Student: The target is a type II toxin-antitoxin system Phd/YefM family antitoxin from Micromonosporaceae: MDNTVPIGLRPLVERHGEPVDVEDARARWSALVTAAEAGAITLITRDRYQWAALVPMSEVAEISPDLPTWPVSDARAKLGHLVGEVHNLDTRVQVLTRHRRPVAALIDPGVLVDRPEPADRLPAETLLRDGHRIELVFEPGRPGHVGPDGDVLEEPEDWFYAANAYDNRDNVIAVGVGDTLGEALLRLAAPPPVEPADNPPF

The starting binder is a nanobody: QVQLQESGGGLVQPGGSLRLSCAASGSTSSIYVMGWYRQVPGKERELVATIFSSGKRLFADSARGRFTISRGNAKNTVYLQMNNLKPEDTAVYYCWSFNTSGGDGQTWGQGTQVTVSS

In silico complex, binder last:
Amino acid sequence: MDNTVPIGLRPLVERHGEPVDVEDARARWSALVTAAEAGAITLITRDRYQWAALVPMSEVAEISPDLPTWPVSDARAKLGHLVGEVHNLDTRVQVLTRHRRPVAALIDPGVLVDRPEPADRLPAETLLRDGHRIELVFEPGRPGHVGPDGDVLEEPEDWFYAANAYDNRDNVIAVGVGDTLGEALLRLAAPPPVEPADNPPF
Amino acid sequence: QVQLQESGGGLVQPGGSLRLSCAASGSTSSIYVMGWYRQVPGKERELVATIFSSGKRLFADSARGRFTISRGNAKNTVYLQMNNLKPEDTAVYYCWSFNTSGGDGQTWGQGTQVTVSS
């Protein structure tokens, strides 16, 4: 780890990779913007003391017609200036466009520090914010039974944890199950519907 | 390693009944929960009913009062008895289970079509 990375930005380097200097970013600009459009986050630095993050548009908290916009090619030519404006908070967001369509943005990387990613939220938080109720349950299982002749009369069943989500009329809307309560809560979201169009079931 | 096989779907008139079956095979000793989802074309799958290994049953709004879920004698078969069927019950019905194997712990059947129409 390069000691010139500010301590507050080191979690972003571990998550998103080594920062790219402005000159190197210019050389690879089209590829970096394409990667950002596809969801990647790249840290860009000018001389190791000015910093910006190149992000997908999904990371822009508020989109308004007043945000500065730059065609991708123009932004390349002015990249050092744009990094400086974002770093100094002169302009909090610089929107990058292709054919007037927003594709990516430069933002202050501090906005990304300490902000939980939406994909890191527990399903339970979303359900609770939507006004649903969650019941946490330990299902104890049961021992089996063996008869006097050694015959198995009843197979044992293992215990597990369940998280059950209900709407305001007590109808079940989701169930999560696991060997720990944490697993049950993580699985509480409905099973993801793969659109398996033509995938054979097995 | 668990496989699920649905059966019992078909065409039925409004007000009629159908009984769906789901048979589990393979490594079935670790199944915690079995149940049913359904999917109307163009919509997301929705939960219909579940039955826990303890016998506890949970029902979604669409099923409440009209559908019953039960286990067969071998406990590796689950039934969905659907009564007083309505056109809005038309969907593909999927059996699913949670089990103890690694990964996400879920297994799905291939689906069976239920059509409620005059």
């Amino acid at each position: 780890m390069d000691n010139t990375v500010p301590i507050g930005l080191r979690p972003l380097v571990e998550r998103h990779g080594e920062p790219v200097d402005v000159e190197d970013a210019r050389a690879r600009w089209s590829a970096l913007v394409t990667a950002a459009e596809a969801g990647a986050i790249t840290l860009i630095t000018r001389d190791r003391y000015q910093w910006a993050a190149l992000v997908p548009m999904s990371e822009v908290a508020e989109i308004s017609p007043d945000l500065p916009t730059w065609p991708v090619s123009d932004a390349r030519a002015k990249l050092g200036h744009l990094v400086g404006e974002v770093h100094n908070l002169d302009t909090r967001v610089q929107v990058l466009t292709r054919h007037r369509r927003p594709v990516a943005a430069l933002i202050d990387p501090g906005v990304l520090v300490d902000r939980p990613e939406p994909a890191d939220r527990l399903p339970a938080e979303t359900l609770l914010r939507d006004g649903h109720r969650i019941e946490l349950v330990f299902e104890p299982g049961r021992p089996g039974h063996v008869g006097p002749d050694g015959d198995v009369l009843e197979e044992p069943e293992d215990w597990f944890y369940a998280a059950n989500a209900y709407d305001n009329r007590d109808n079940v809307i989701a169930v999560g199950v696991g060997d720990t309560l944490g697993e049950a809560l993580l699985r509480l979201a409905a099973p993801p519907p793969v659109e398996p169009a033509d995938n054979p079931p097995f | 390693q668990v496989q699920l096989q649905e059966s019992g779907g078909g065409l039925v008139q409004p007000g009629g009944s159908l009984r769906l079956s789901c048979a589990a095979s393979g490594s079935t000793s670790s199944i915690y929960v079995m149940g049913w989802y359904r999917q109307v074309p163009g919509k997301e799958r929705e939960l219909v009913a579940t039955i826990f290994s303890s016998g506890k049953r949970l029902f979604a709004d669409s099923a409440r009062g009209r559908f019953t879920i039960s286990r067969g004698n071998a406990k590796n078969t689950v039934y969905l008895q659907m009564n007083n069927l309505k056109p809005e019950d038309t969907a593909v019905y999927y059996c699913w289970s949670f089990n103890t194997s690694g990964g996400d712990g879920q297994t799905w059947g291939q689906g069976t079509q239920v059509t409620v129409s005059s």

Where do they meet?

Tutor: Every structure and binding outcome here is a computed prediction, with no laboratory measurement behind it. Numbering is sequential along each chain, not an antibody scheme. The binder covers target strands bearing hydrophobic F160, V175 and V177, with E135, E139, D179 and the helical R187 nearby. Mutated residues are always the binder's, and the partners they touch are the target's.

Student: Take V33A, F52N, S53P and G103E. V33 in CDR1 rests on F160, and F52 in CDR2 on E139, F160, A162 and V175. S53 grazes E157 and F160, and G103 in CDR3 grazes R187. What is predicted for binding?

Tutor: Decline, and a large one, with no reliable pose. Shrinking V33 and F52 may uncover F160, but no single mutation can be blamed.

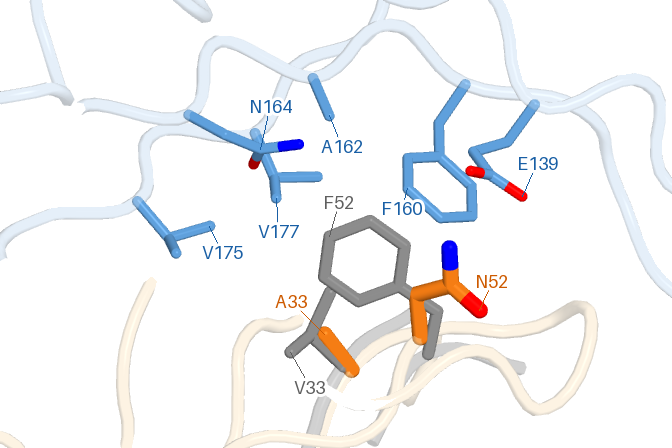
F52N and V33A overlaid on the earlier pose near target F160 and V175, with old side chains gray, new ones orange and target residues blue. Here and below, any dashes link polar atoms that lie close in one sampled model; only those that persist from model to model count as bonds in the text.

Student: Estimate the effect of Y32N, F52M, L58Y and D104E. Besides F52's contacts, Y32 lies against F160 and V177 and hydrogen-bonds to D179, L58 meets N164 and V172, and D104 has a backbone hydrogen bond to R187.

Tutor: They likely impair binding severely. No clear placement emerges, perhaps because both aromatic rings against F160 are gone.

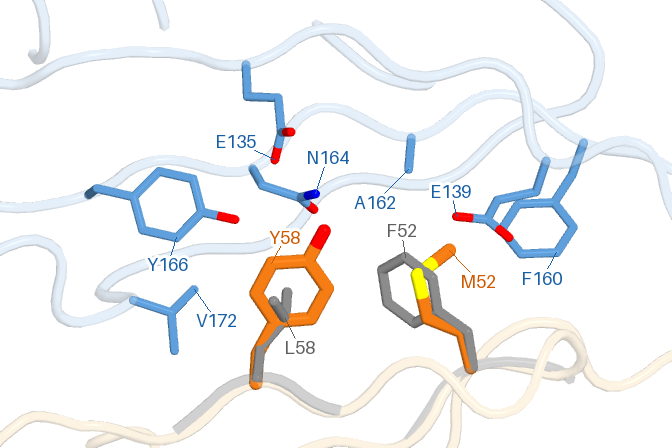
F52M and L58Y on the earlier pose, near target F160 and V172.

Student: S53 only brushes E157 and F160. Before I order S53I, does it hurt binding?

Tutor: Yes, predicted binding suffers greatly, and the pose becomes uncertain. Such light contacts don't explain that; isoleucine may crowd or reshape CDR2.

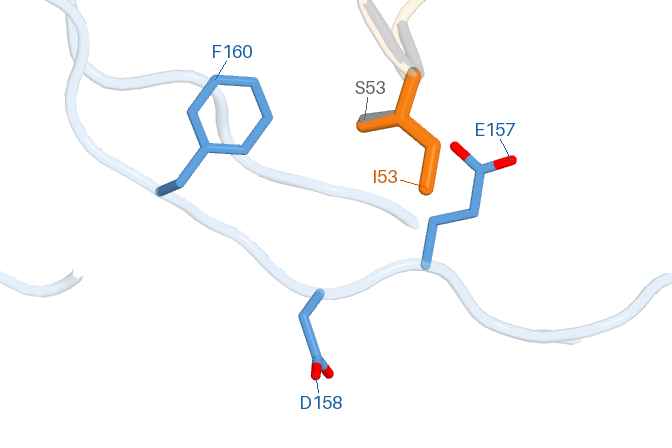
S53I on the earlier pose, near target E157 and F160.

Student: Imagine only F52Y, adding a hydroxyl to the ring against E139, F160, A162 and V175. How would affinity compare?

Tutor: Predicted affinity is far lower, with no dependable pose. This snug, largely nonpolar spot probably cannot accommodate the hydroxyl.

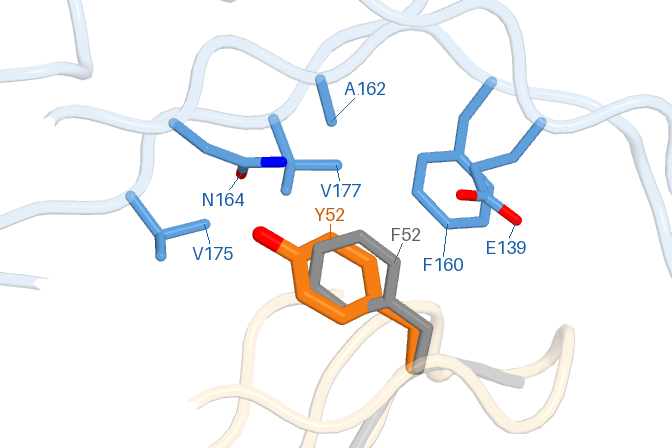
F52Y on the earlier pose, near target F160, A162 and V175.

Student: Y32L, V33L, F52S and D104V change the residues around F160 and one bonded to R187. Your prediction?

Tutor: Decline. It is steep, and the binder has no trustworthy placement. Serine may leave F52's space unfilled, though the other mutations could contribute.

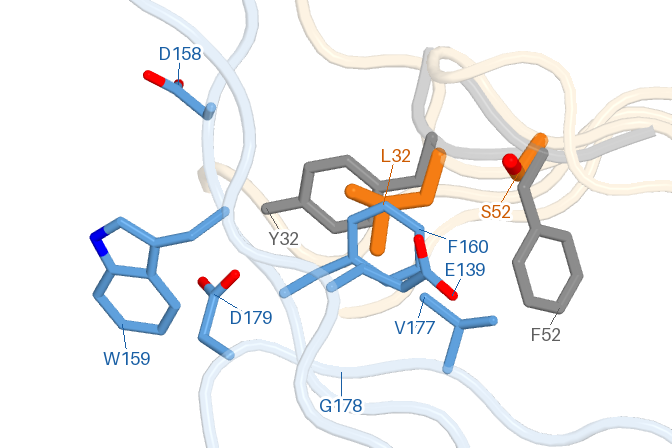
Y32L and F52S on the earlier pose, near target F160 and V177.

Student: What is your estimate for Y32P, S54G, F59P and F98P? Y32 covers F160 and V177, S54 hydrogen-bonds to E139, F59 pairs backbones with V172, and F98 in CDR3 leans on V177 and R187.

Tutor: They likely impair binding badly, leaving no convincing pose. Prolines remove the rings and constrain the backbone, which could distort all three loops.

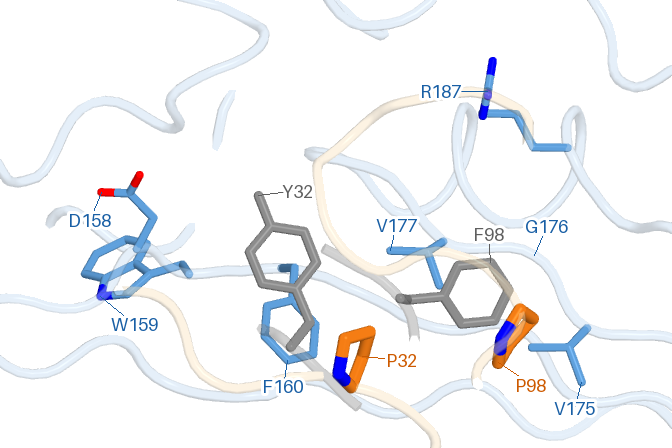
Y32P and F98P near target F160, V177 and R187.

Student: Would ordering L58Q, F59S and G103W cost me binding? L58 and F59 hold V172, while G103 skims R187.

Tutor: No, the prediction is essentially neutral. In a shifted pose, Q58 meets Y166 and bonds to D170's backbone, and W103 spreads over a patch including V177, D179 and R187. Those gains may offset losses such as the V172 backbone bond. The working design remains the starting one.

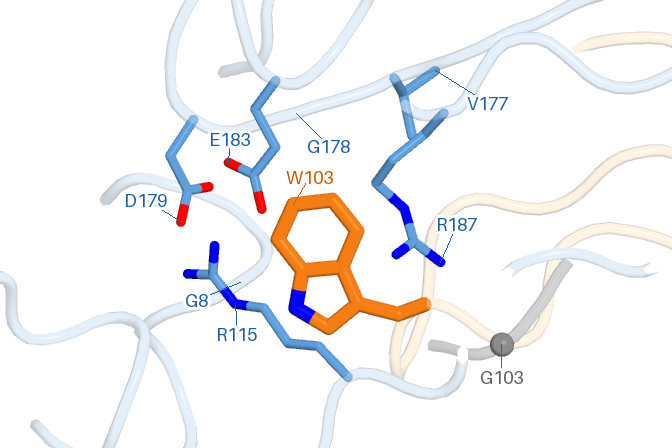
G103W near target V177, D179 and R187, with the old binder overlaid on the new pose.

Student: Suppose the only difference is F98H, at the ring against V177 and R187. How does affinity compare?

Tutor: It is predicted to be roughly unchanged, so F98 stays. Histidine keeps both contacts, suggesting that this spot accepts a more polar ring.

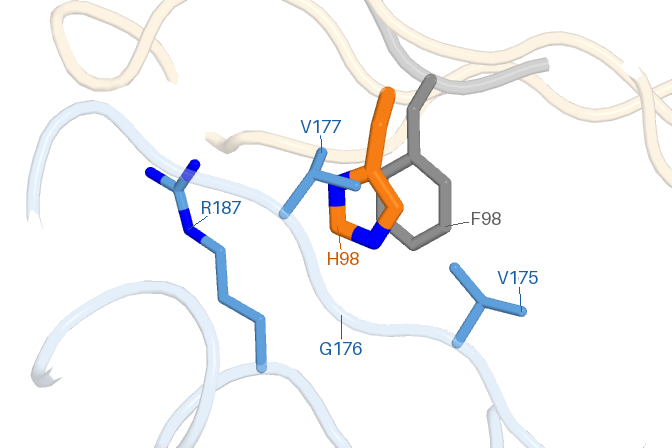
F98H beside target V177 and R187.

Student: Consider F59P, D104T and G105L. F59 bonds to V172, D104 to R187, and G105 has no lasting partner. A verdict on the predicted effect?

Tutor: None, essentially, and they aren't kept. The pose shifts and both bonds go, while the binder's Y32 gains E139, A162 and a hydrogen bond to N164, which may compensate.

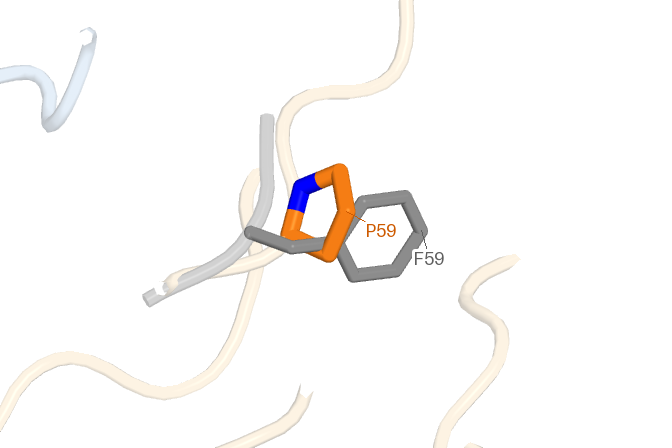
F59P, with the old binder overlaid on the new pose.

Student: Estimate F52Q, S54F and L58G. These CDR2 residues touch, respectively, the F160 patch, E139, and N164 with V172.

Tutor: They likely impair binding heavily, and the pose is unresolved. Losing hydrophobic packing and a hydrogen bond together probably undermines CDR2's grip.

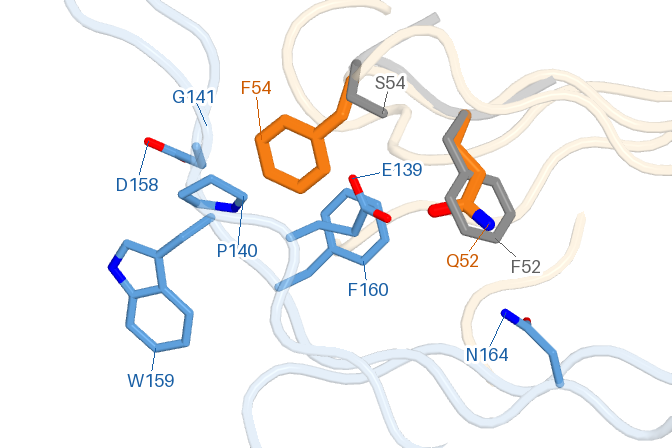
F52Q and S54F on the earlier pose, near target E139 and F160.

Student: Before I order K56R, G103P, D104S and Q106N, do they hurt? K56 forms a salt bridge with E135, G103 and D104 adjoin R187, and Q106 brushes P191 and P192.

Tutor: Yes, modelled binding falls sharply, without a credible pose. Arginine keeps the charge, so its shape or an altered CDR3 backbone may be responsible.

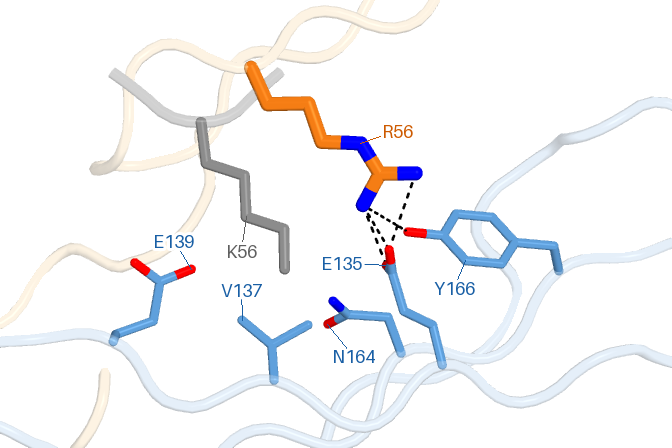
K56R near target E135 and E139.

Student: Imagine Y32L alone, replacing the tyrosine that touches F160 and V177 and bonds to D179. How would affinity compare?

Tutor: Predicted affinity is higher, and this becomes the working design. L32 sits against D158 and F160. The hydrogen bond appears dispensable, and a smaller nonpolar side chain may fit better. The earlier loss with Y32L therefore probably involves its companion mutations.

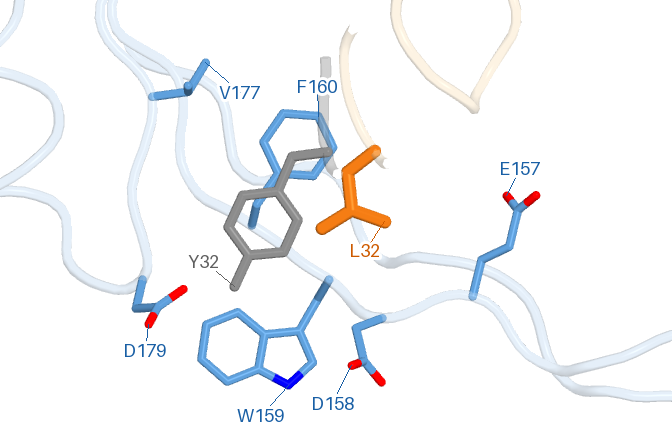
Y32L beside target D158 and F160.

Student: T100 in CDR3 lightly touches D158 and D179. What is predicted for T100I?

Tutor: Decline, a large one, with no settled pose. Isoleucine may sit poorly by those acidic residues in this arrangement of the loops, but the contacts leave the cause open.

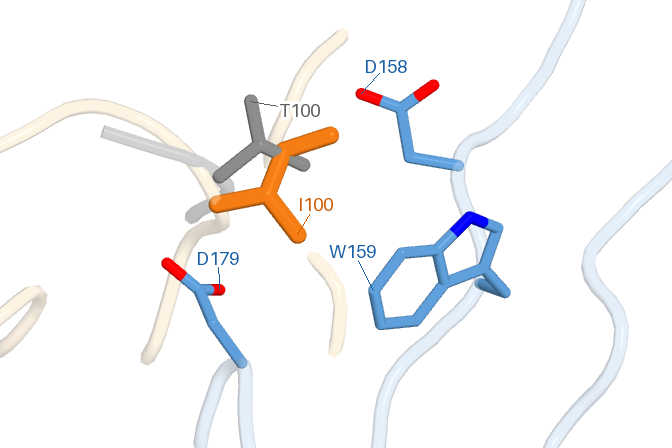
T100I on the earlier pose, near target D158 and D179.

Student: Your estimate for F59L, G102N and D104E? In the starting design, F59 bonds to V172 and D104 to R187; G102 has no stable contact.

Tutor: They likely impair binding greatly, and the placement is unreliable. Positions 59 and 104 tolerate some other changes, so lost glycine flexibility is a suspect, though untested alone.

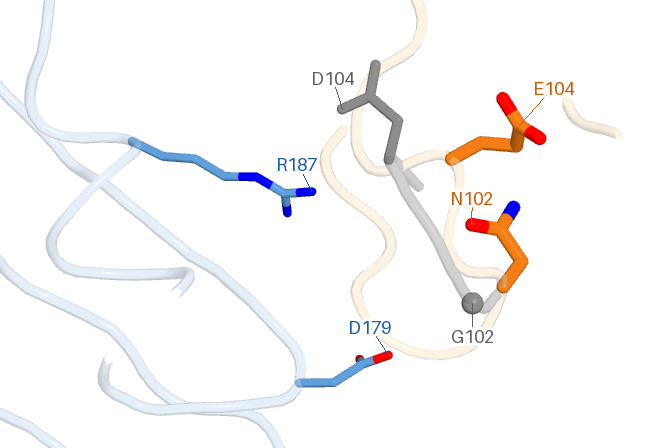
D104E and G102N on the earlier pose, near target D179 and R187.

Student: Would L32Y, F52L and K56R hurt if I ordered them? L32 touches D158 and F160, F52 covers the patch around F160 and V175, and K56 pairs with E135.

Tutor: Yes, expected binding suffers badly, with no clear pose. This undoes the favorable Y32L, and leucine may be a poor substitute for F52's flat ring.

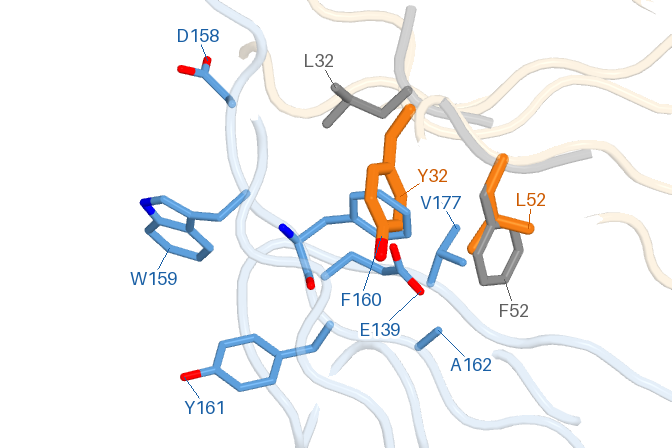
L32Y and F52L on the earlier pose, near target D158 and F160.

Student: Picture the working design with L32A, T50V, N99K and T100I. L32 rests on D158 and F160, T50 grazes V175, N99 has no regular partner, and T100 skims D158 and D179. How does affinity compare?

Tutor: It is predicted to be higher, and all four carry forward. The pose shifts: A32 meets F160 and V177, I100 lies against D158, F160 and D179, and K99 and I100 make backbone hydrogen bonds to R187. V50 still only grazes V175. Since T100I alone is harmful, context matters; perhaps the small alanine makes room for isoleucine beside F160.

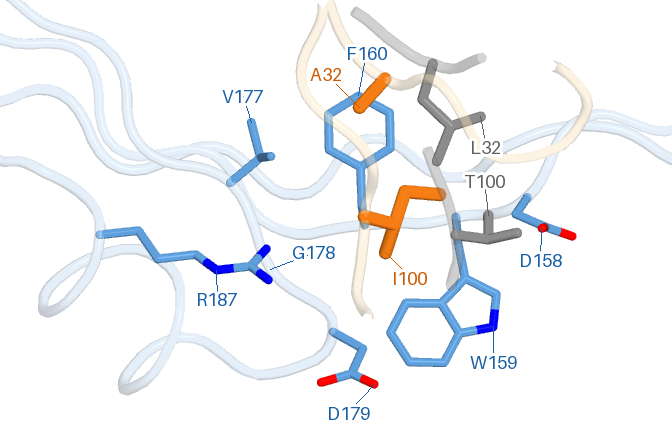
T100I and L32A near target F160, D179 and R187.

Student: Take S30G, F98M and G103P. S30 in CDR1 brushes D158, F98 now touches G176, V177 and R187, and G103 has a backbone bond to R187. Your prediction?

Tutor: Improvement, so these join the working design. M98 keeps the ring's partners, while G30 and P103 make no lasting contact. The binder's V33 gains V177, and I100 pairs backbones with D179. CDR3 may settle more closely, though no mutation earns the credit alone.

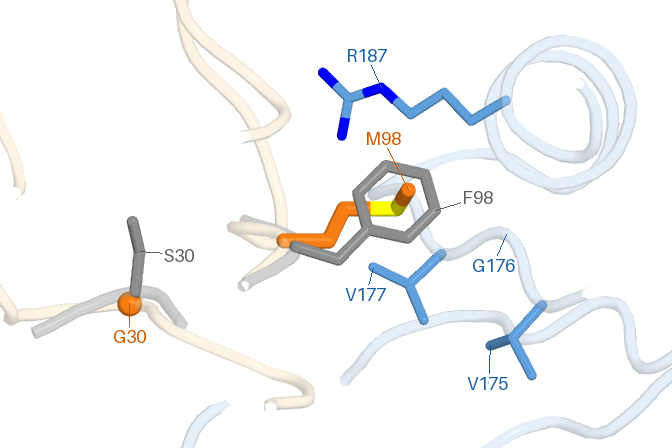
F98M and S30G, with target V177 and R187 drawn and the old binder overlaid on the new pose.

Student: Which design is best overall?

Tutor: That one, carrying S30G, Y32A, T50V, F98M, N99K, T100I and G103P. Its predicted binding is far better than the start's, with moderate confidence in the interface: QVQLQESGGGLVQPGGSLRLSCAASGSTSGIAVMGWYRQVPGKERELVAVIFSSGKRLFADSARGRFTISRGNAKNTVYLQMNNLKPEDTAVYYCWSMKISGPDGQTWGQGTQVTVSS

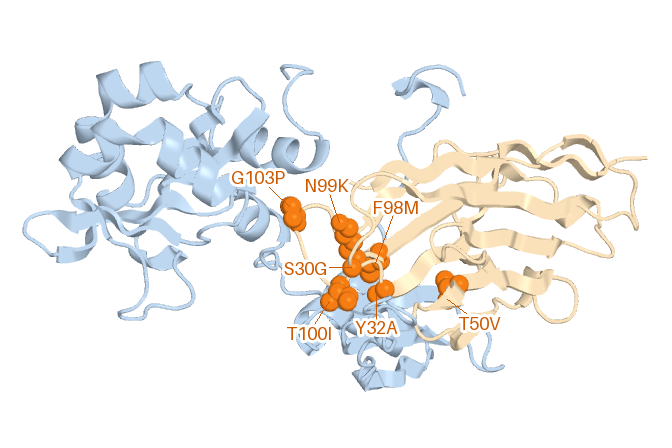
The final complex, with the target pale blue, the binder pale orange and side chains that differ from the start as orange spheres.

Student: So what does this target want from a binder?

Tutor: The predictions favor nonpolar cover over its F160, V175 and V177. On the binder, that means phenylalanine at 52, a smaller nonpolar residue than tyrosine at 32, and a side chain at 98, aromatic or methionine, that reaches V177 and R187. Isoleucine at 100 is favored only in company, here A32, V50 and K99, with CDR3 making backbone bonds to the target's R187 and D179.

Around that core, the favored design keeps L47 and L58 against V172, W108 against P191, D61 and R64 hydrogen-bonded to N171, and salt bridges from K56 to E135 and K75 to E157.

The predictions argue against replacing F52, even with tyrosine, and against isoleucine at 53. Variants with K56R or several new prolines also fare poorly, though those mutations are never isolated. Extra contacts alone, as with W103, need not improve predicted binding.